# Design review of an antibody Fv against a 2Fe-2S ferredoxin-type protein

The target is a 2Fe-2S ferredoxin-type domain-containing protein from Bdellovibrionota.

Target sequence: MPSVSISLNPDKPEEIQELEVELNQTIFDECEQKGIKLPHGCLAGSCGSCRIEVIEGSELLKPPSLIEQNTIDALKEEMIERYGEEFITGKEIRLSCRTRLINDGNVSFRPIK

Starting heavy chain (HC) and light chain (LC), each numbered sequentially: VH: QVQLVQSGAEVKKPGSSVKVSCKASGGSISEDLISWVRQAPGQGLEWMGWIIPIIGLTNYAQKFQGRVIITADESSNTAYMELNSLKSEDTAVYYCAKMRDDDDDDPDDDGGDVLDIWGQGTMVTVSS VL: DIVLTQTPLSLPVSLGDQASISCRSSQSLLYYGGYNYLHWYLQKPGQSPKLLIYKASNRYSGVPDRFSGSGSGTDFTLKISRVEAEDLGVYFCSQYLEDLRATFGAGTKLELK

Computed backbone of the complex, before any changes:
């Protein structure tokens, strides 16, 4: 059964919430169904509020659409300007509102503020 | 189904500007991509630029950089393309087109990243 | 920019003929996930372009099965198994793989002999 592992609290990274998910549903929608609140693009001009860092299992995810990829690239440029390149170095950034698990297995991730 | 309706034909003088509107109905454009493409009479299609309205991200073809401004107003569900410093070579039909996002509820998600819905076109004639 | 070269530029046919149109890309259009991001449009006189085939081989909704697309990497083909009067017009290939920056082939005019 496909699943996700979520690190919601950066101060307590060992606190992991696990969730069984349906394939081909967005991570955001599956979390919403289980009452797990993820950041999302409800704020004007901030679609990237649903940002997550994929920690493991990236190969199980549908590759980003071209729209998602261009959005991610713009968000990375903004984060580099504000926080420096080190802030995003080595991180795989996705948008939970557009990211789908398409292969059986576990994906671990955490929200980015 | 989403539909795109563009503003009417315009006749402009060289050196002036034109602003073409593209209003969507049957769905929001905010998380989609709206692309602008023109076609001079008897010619092929030429991409001008796009906008992703929710984040205001734009990308312009190099040929039009500095002359084109693409905007969107989410409250009216309308995208705009403004072309400045018009020349006779800018006489064309101007189209807006919407890129389908794979985030809709269609489980056959290989249909994303495709310009599938096009406006009817707006003829802009630039003459002295 | 990715250049798309269409051949032929004019294709005279009789109704019922098979037609074949080629599009060659200056760069590979294969994207992550294994799809080739080459699309085909038909533009009839006085109309906007209409999507026929997306991602090389997928028929868009409402497109008759006499249309088929094939190809991979840099070489793509649109075939019409039996040309009907409603198929006459100009066919464009298109791609927008890099940064969603679109380019178009010059067009192939399908017309009666």
């Amino acid at each position: 059964m496909p699943s996700v592992s979520i690190s919601l609290n950066p101060d307590k990274p060992e606190e992991i919430q696990e969730l069984e998910v349906e394939l081909n549903q967005t991570i955001f929608d599956e979390c919403e169904q289980k009452g797990i609140k993820l950041p999302h693009g409800c704020l004007a001009g901030s679609c990237g509020s649903c940002r997550i860092e994929v920690i493991e299992g990236s190969e199980l995810l549908k590759p980003p659409s071209l729209i998602e990829q261009n959005t991610i690239d713009a968000l990375k440029e903004e984060m580099i300007e504000r926080y420096g390149e080190e802030f995003i170095t080595g991180k795989e950034i996705r948008l939970s509102c557009r990211t789908r698990l398409i292969n059986d297995g576990n994906v671990s991730f955490r929200p980015i503020k | 189904q989403v539909q795109l309706v563009q503003s009417g034909a315009e006749v402009k003088k060289p050196g002036s500007s034109v602003k073409v509107s593209c209003k969507a109905s049957g769905g929001s454009i905010s998380e989609d991509l709206i692309s602008w493409v023109r076609q001079a009479p008897g010619q092929g299609l030429e991409w001008m630029g796009w906008i992703i309205p929710i984040i205001g991200l734009t990308n312009y073809a190099q040929k039009f950089q500095g002359r084109v401004i693409i905007t969107a107003d989410e409250s009216s569900n309308t995208a705009y393309m403004e072309l400045n410093s018009l020349k006779s070579e800018d006489t064309a039909v101007y189209y807006c087109a919407k890129m389908r996002d794979d985030d809709d509820d269609d489980p056959d998600d290989d249909g994303g990243d495709v310009l599938d819905i096009w406006g009817q076109g707006t003829m802009v004639t630039v003459s002295s | 920019d990715i250049v798309l070269t269409q051949t032929p530029l004019s294709l005279p046919v009789s109704l019922g003929d098979q037609a074949s149109i080629s599009c060659r890309s200056s760069q590979s259009l294969l994207y992550y996930g294994g799809y080739n991001y080459l699309h085909w449009y038909l533009q009839k006189p006085g109309q906007s372009p209409k999507l026929l085939i997306y991602k090389a081989s997928n028929r868009y909704s409402g497109v008759p099965d006499r249309f088929s697309g094939s190809g991979s990497g840099t070489d793509f083909t649109l075939k019409i198994s039996r040309v009907e009067a409603e198929d006459l017009g100009v066919y464009f290939c298109s791609q927008y793989l890099e940064d969603l920056r679109a380019t178009f082939g010059a067009g192939t005019k399908l017309e009666l002999k």

All structures and binding outcomes described here come from computation, not from experiment.

1. HC D104T, in CDR-H3, is predicted to improve binding over the starting design. The aspartate only grazes target R100, whereas the threonine residue engages it through a backbone hydrogen bond, and HC D102 gains a backbone hydrogen bond to target K62. Because the new bonds involve the main chain, the benefit may come from how this very acidic loop settles with less charge. The design becomes the reference, the best so far and the base for further swaps.

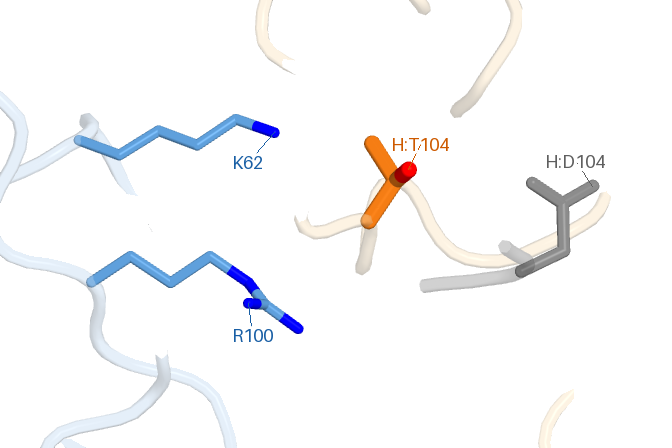
HC D104T near target K62 and R100, with the old binder laid onto the new pose, the old side chain in gray, the new one in orange and target residues in blue. These views use one predicted model apiece and draw its polar contacts as dashes; the description keeps to bonds found in a majority of the models.

2. LC Y96I, in CDR-L3, scores far below the reference. The tyrosine has only marginal contact with target L66, yet with isoleucine the model cannot place the antibody reliably. So faint a contact does not explain the loss. The aromatic ring may support the surrounding loops, and it is retained.

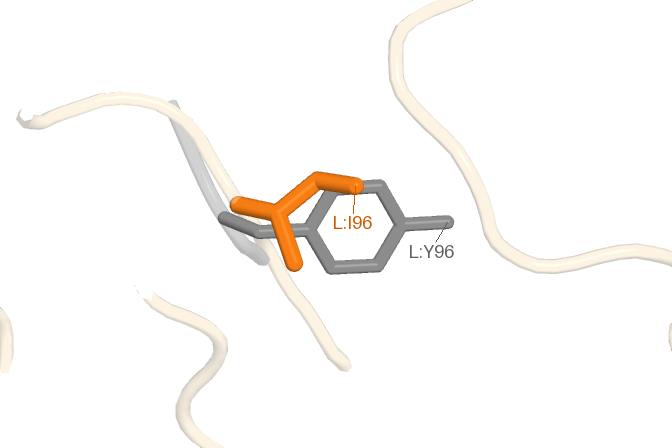
LC Y96I laid onto the earlier design's pose, with no target residue close enough to draw.

3. With LC L100V, also in CDR-L3, the antibody is less likely to bind, by the model. Leucine lies against L66, I67 and N70 on a target helix, while the shorter valine reaches only L66. LC L97 also loses target L66, although HC I55 picks up target C47. Leucine's extra reach seems necessary to cover this helical face, so it stays.

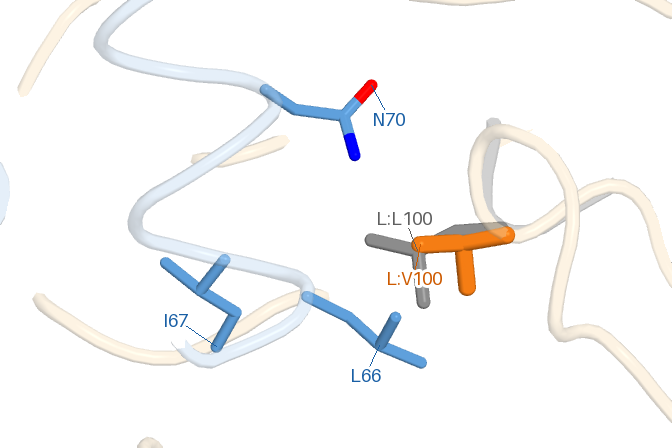
LC L100V beside target L66, I67 and N70.

4. LC Y31V, in CDR-L1, is predicted to impair binding. Tyrosine hydrogen-bonds to the backbone of target P64 and rests against target L66; valine makes no lasting contact. Elsewhere, HC D102 gains packing with target S65 and LC L97 loses L66. A small hydrophobic group probably cannot replace a long ring with a polar tip, and the swap is dropped.

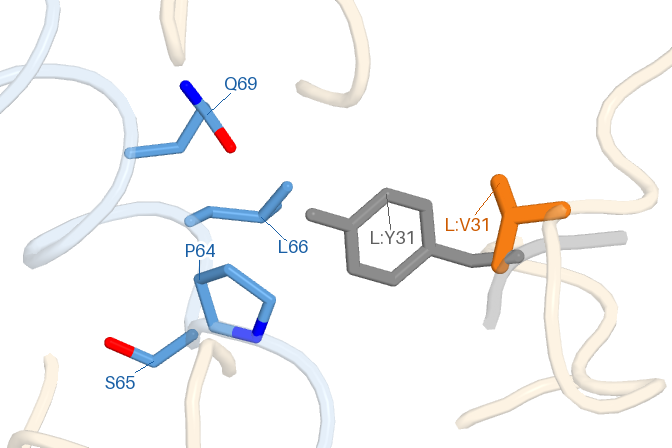
LC Y31V with target P64, S65, L66 and Q69.

5. LC Y31S scores below the reference as well. Serine has a hydroxyl but holds neither the bond to target P64 nor the packing with L66. Together with the valine result, this suggests that the position depends on tyrosine's length and ring surface. The reference keeps LC Y31.

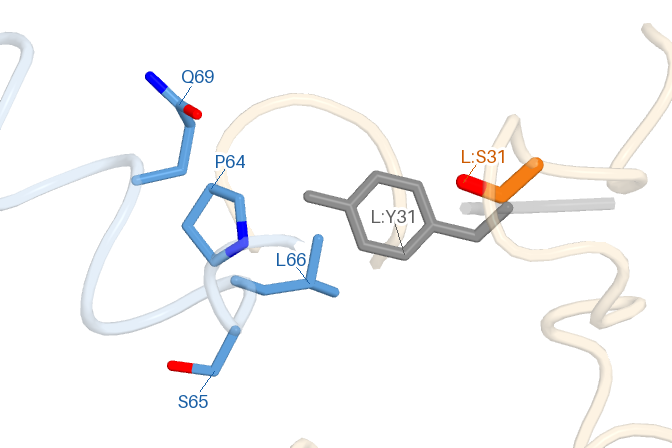
LC Y31S with target P64, S65, L66 and Q69.

6. HC D105P, in CDR-H3, leaves predicted binding about the same. The aspartate skims target N24, Q25 and R100, and proline settles against R100. HC I54 gains contact with target C42, while HC L57 loses target N70. These changes may offset one another, and the swap is not carried forward.

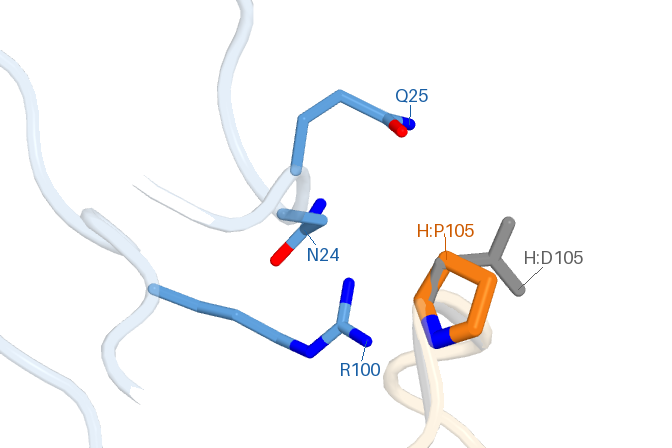
HC D105P near target N24, Q25 and R100.

7. The combination HC P107N/LC Y32M/LC L100F is far less likely to bind, by the model. In the reference, HC P107 meets target N24, LC Y32 meets target P63, and LC L100 covers target L66, I67 and N70. The variant yields no dependable pose, so its contacts cannot be read. Phenylalanine might crowd the helix, or losing proline might loosen CDR-H3, but no single swap can be blamed. None is kept.

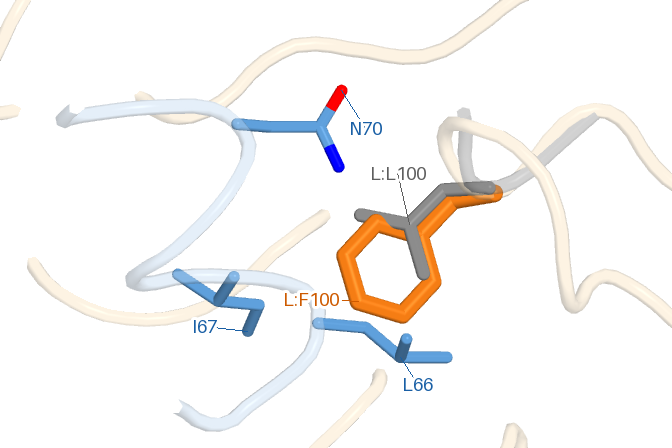
LC L100F laid onto the earlier design's pose, with target L66, I67 and N70.

8. HC M99G, at the base of CDR-H3, is predicted to impair binding severely. Methionine packs against target I67, which glycine hardly reaches, and the backbone hydrogen bond between HC D102 and target K62 disappears. Removing the side chain plausibly both leaves a gap and makes the long loop more flexible. Methionine stays.

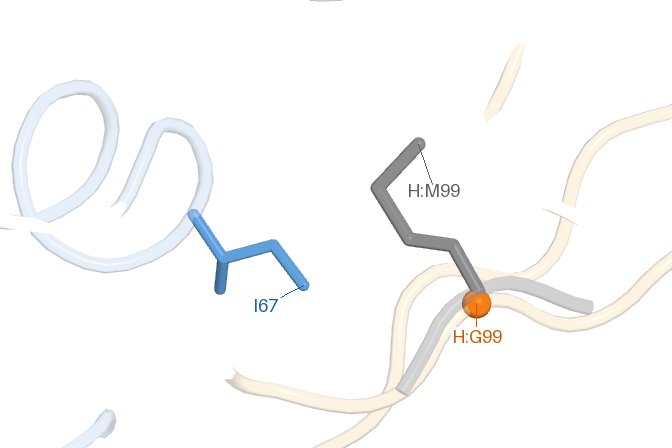
HC M99G beside target I67.

9. HC T104G scores below the reference. The backbone hydrogen bond to target R100 gives way to glancing contact with K62 and R100. HC D102 loses its backbone bond to target K62, and HC W50 and L57 come away from target N70. Glycine is uncharged like threonine, so the likely difference is that threonine's branched side chain restrains the backbone in a useful shape. HC T104 remains.

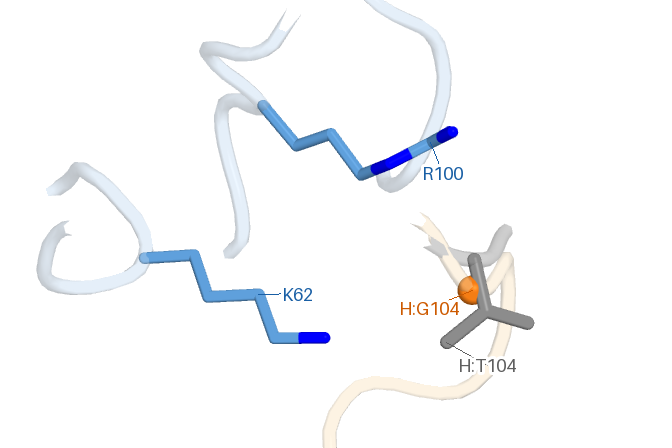
HC T104G near target K62 and R100.

10. HC D103N, in CDR-H3, makes the antibody more likely to bind, by the model. Aspartate packs against target R98 and forms salt bridges with R98 and R100; asparagine keeps the packing and hydrogen-bonds to R100. HC L57 loses target N70, and HC D102 loses its backbone bond to target K62, so the contacts alone do not account for the gain. A neutral amide may be cheaper to bury and may ease repulsion within the acidic loop. This design, carrying HC D103N/D104T, becomes the reference.

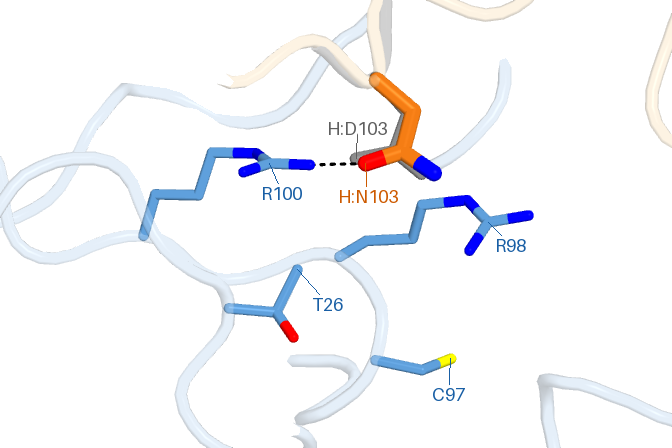
HC D103N among target T26, C97, R98 and R100.

11. HC I52L, in CDR-H2, scores about level with the reference. Isoleucine sits at the edge of contact with target I67 and T71, while leucine packs against I67. The change in branching appears tolerated, but the closer contact brings no clear benefit on its own. The reference is unchanged.

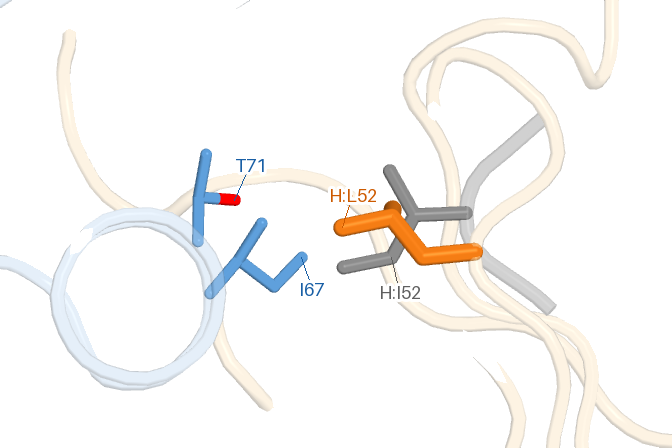
HC I52L beside target I67 and T71.

12. Together, HC I52L/HC L57K/LC Y32K are predicted to improve binding. HC L52 again meets target I67. In the same loop, HC K57 trades leucine's packing against target A74 for a hydrogen bond to N70. In CDR-L1, LC K32 keeps tyrosine's contact with target P63, extends to P64 and hydrogen-bonds to Q69. HC D102 gains target S65, whereas HC L33 and M99 lose target I67 and LC L97 loses target L66. Lysine plausibly suits these sites because its long stem can pack while its amine reaches an amide on the helix. HC I52L made little difference alone, which points toward the lysines or a joint effect, but neither lysine is tested separately. All three swaps enter the new reference.

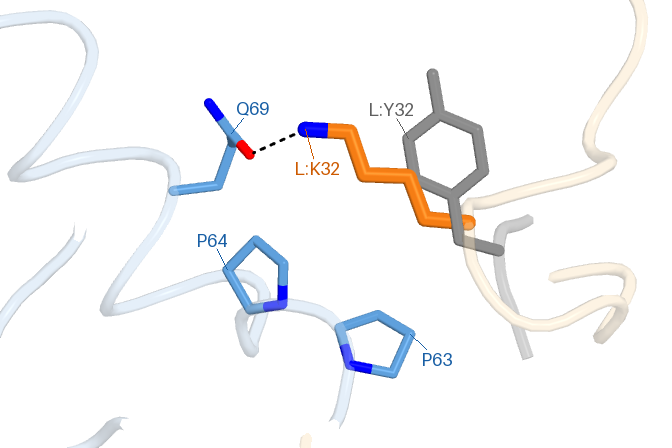
LC Y32K with target P63, P64 and Q69.

13. With HC D101N, in CDR-H3, the antibody is about as likely to bind, by the model. Packing against target I67 persists, the salt bridge to R98 becomes a hydrogen bond, and a bond to the backbone of target A44 replaces that to S65. Elsewhere, HC I54 gains target C42, HC D105 bonds to target Q25, and HC D102 exchanges packing with target S65 for a backbone bond to R98. The rearranged network seems to compensate for the missing charge without surpassing it. The swap is not adopted.

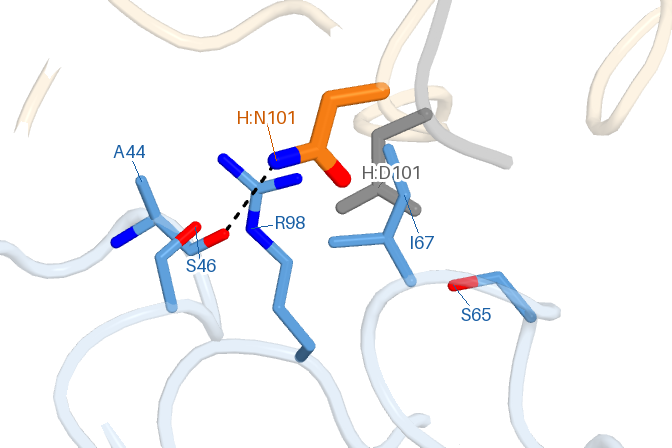
HC D101N among target A44, S46, S65, I67 and R98.

14. HC N103W scores far below the reference. Tryptophan lies against target R98 and R100 but lacks asparagine's hydrogen bond to R100. HC E31 also loses its salt bridge to target R98, and HC I54 loses target A44. The bulky ring probably displaces neighboring parts of the interface at a site better suited to a compact polar group. Asparagine is retained.

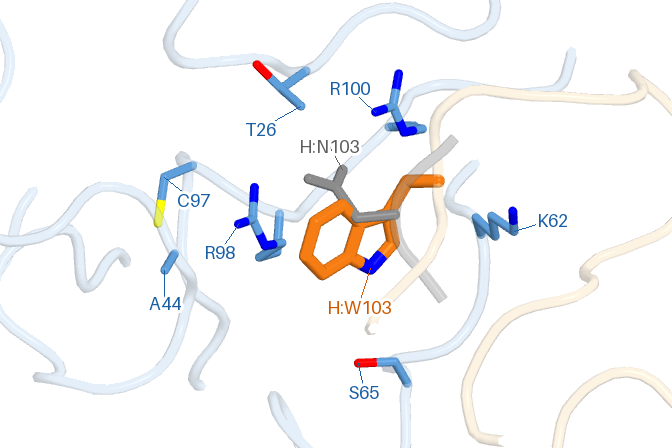
HC N103W with nearby target residues including T26, A44, R98 and R100.

15. LC Y37S, in CDR-L1, is predicted to impair binding. Tyrosine presses against target L66, which serine scarcely reaches. The heavy chain's contacts shift too: HC I55, K57 and M99 gain packing with target T71, A74 and I67, respectively, while HC W50, L52 and I54 lose target N70, I67 and A44. The ring likely helps enclose target L66 and steady the antibody's orientation. The swap is discarded.

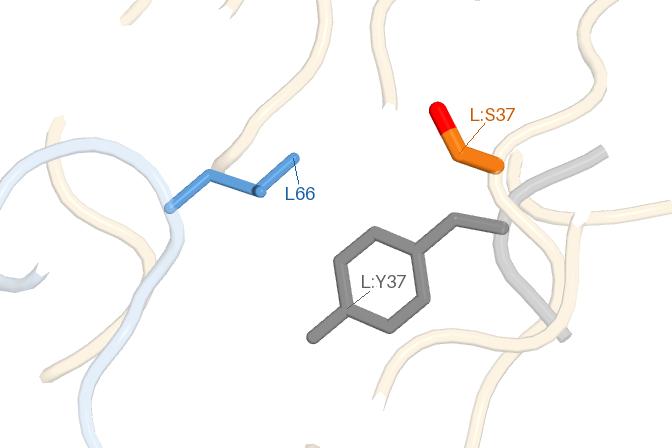
LC Y37S beside target L66.

The best design overall is design 12, which carries HC I52L/L57K/D103N/D104T and LC Y32K. It scores far above the starting antibody, and its interface is predicted with confidence.

Final sequences: VH: QVQLVQSGAEVKKPGSSVKVSCKASGGSISEDLISWVRQAPGQGLEWMGWILPIIGKTNYAQKFQGRVIITADESSNTAYMELNSLKSEDTAVYYCAKMRDDNTDDPDDDGGDVLDIWGQGTMVTVSS VL: DIVLTQTPLSLPVSLGDQASISCRSSQSLLYKGGYNYLHWYLQKPGQSPKLLIYKASNRYSGVPDRFSGSGSGTDFTLKISRVEAEDLGVYFCSQYLEDLRATFGAGTKLELK

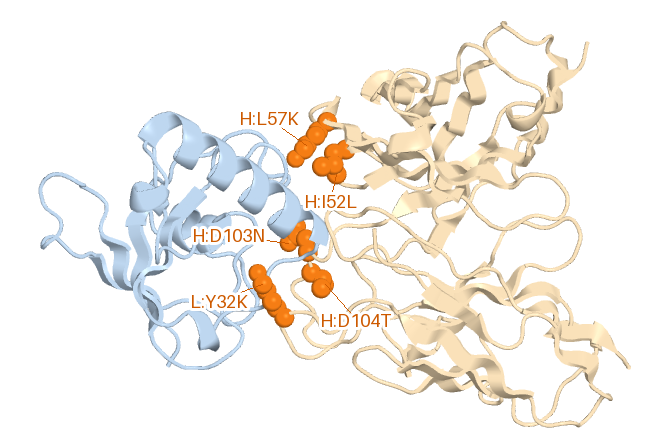
The whole final complex, with the target in pale blue, the binder in pale orange and the side chains that differ from the start as orange spheres.

On this target, the predictions favor substantial hydrophobic cover for L66 and I67 on the helix. LC Y31 and Y37 supply aromatic rings at target L66, with LC Y31 also bonding to the backbone of target P64. Leucine at LC 100 spans target L66, I67 and N70, while HC D113 bonds to the L66 backbone and HC 52 accepts leucine or isoleucine. Long polar side chains appear to suit target Q69 and N70, although the lysines at LC 32 and HC 57 are supported only as part of a combination.

At the basic patch of target K62, R98 and R100, the predictions favor a mix of acidic and neutral polar residues. HC E31, D101 and D102 provide the salt bridges, though asparagine does about as well at HC 101. Among the residues tried, asparagine is preferred at HC 103 and threonine at HC 104.

The predictions argue against tryptophan at HC 103, glycine at HC 99 or 104, and shorter side chains at LC 31, 37 or 100. They also favor keeping HC M99 and LC Y96: neither is a main contact in the final model, yet the swap tried at each brings a large predicted loss.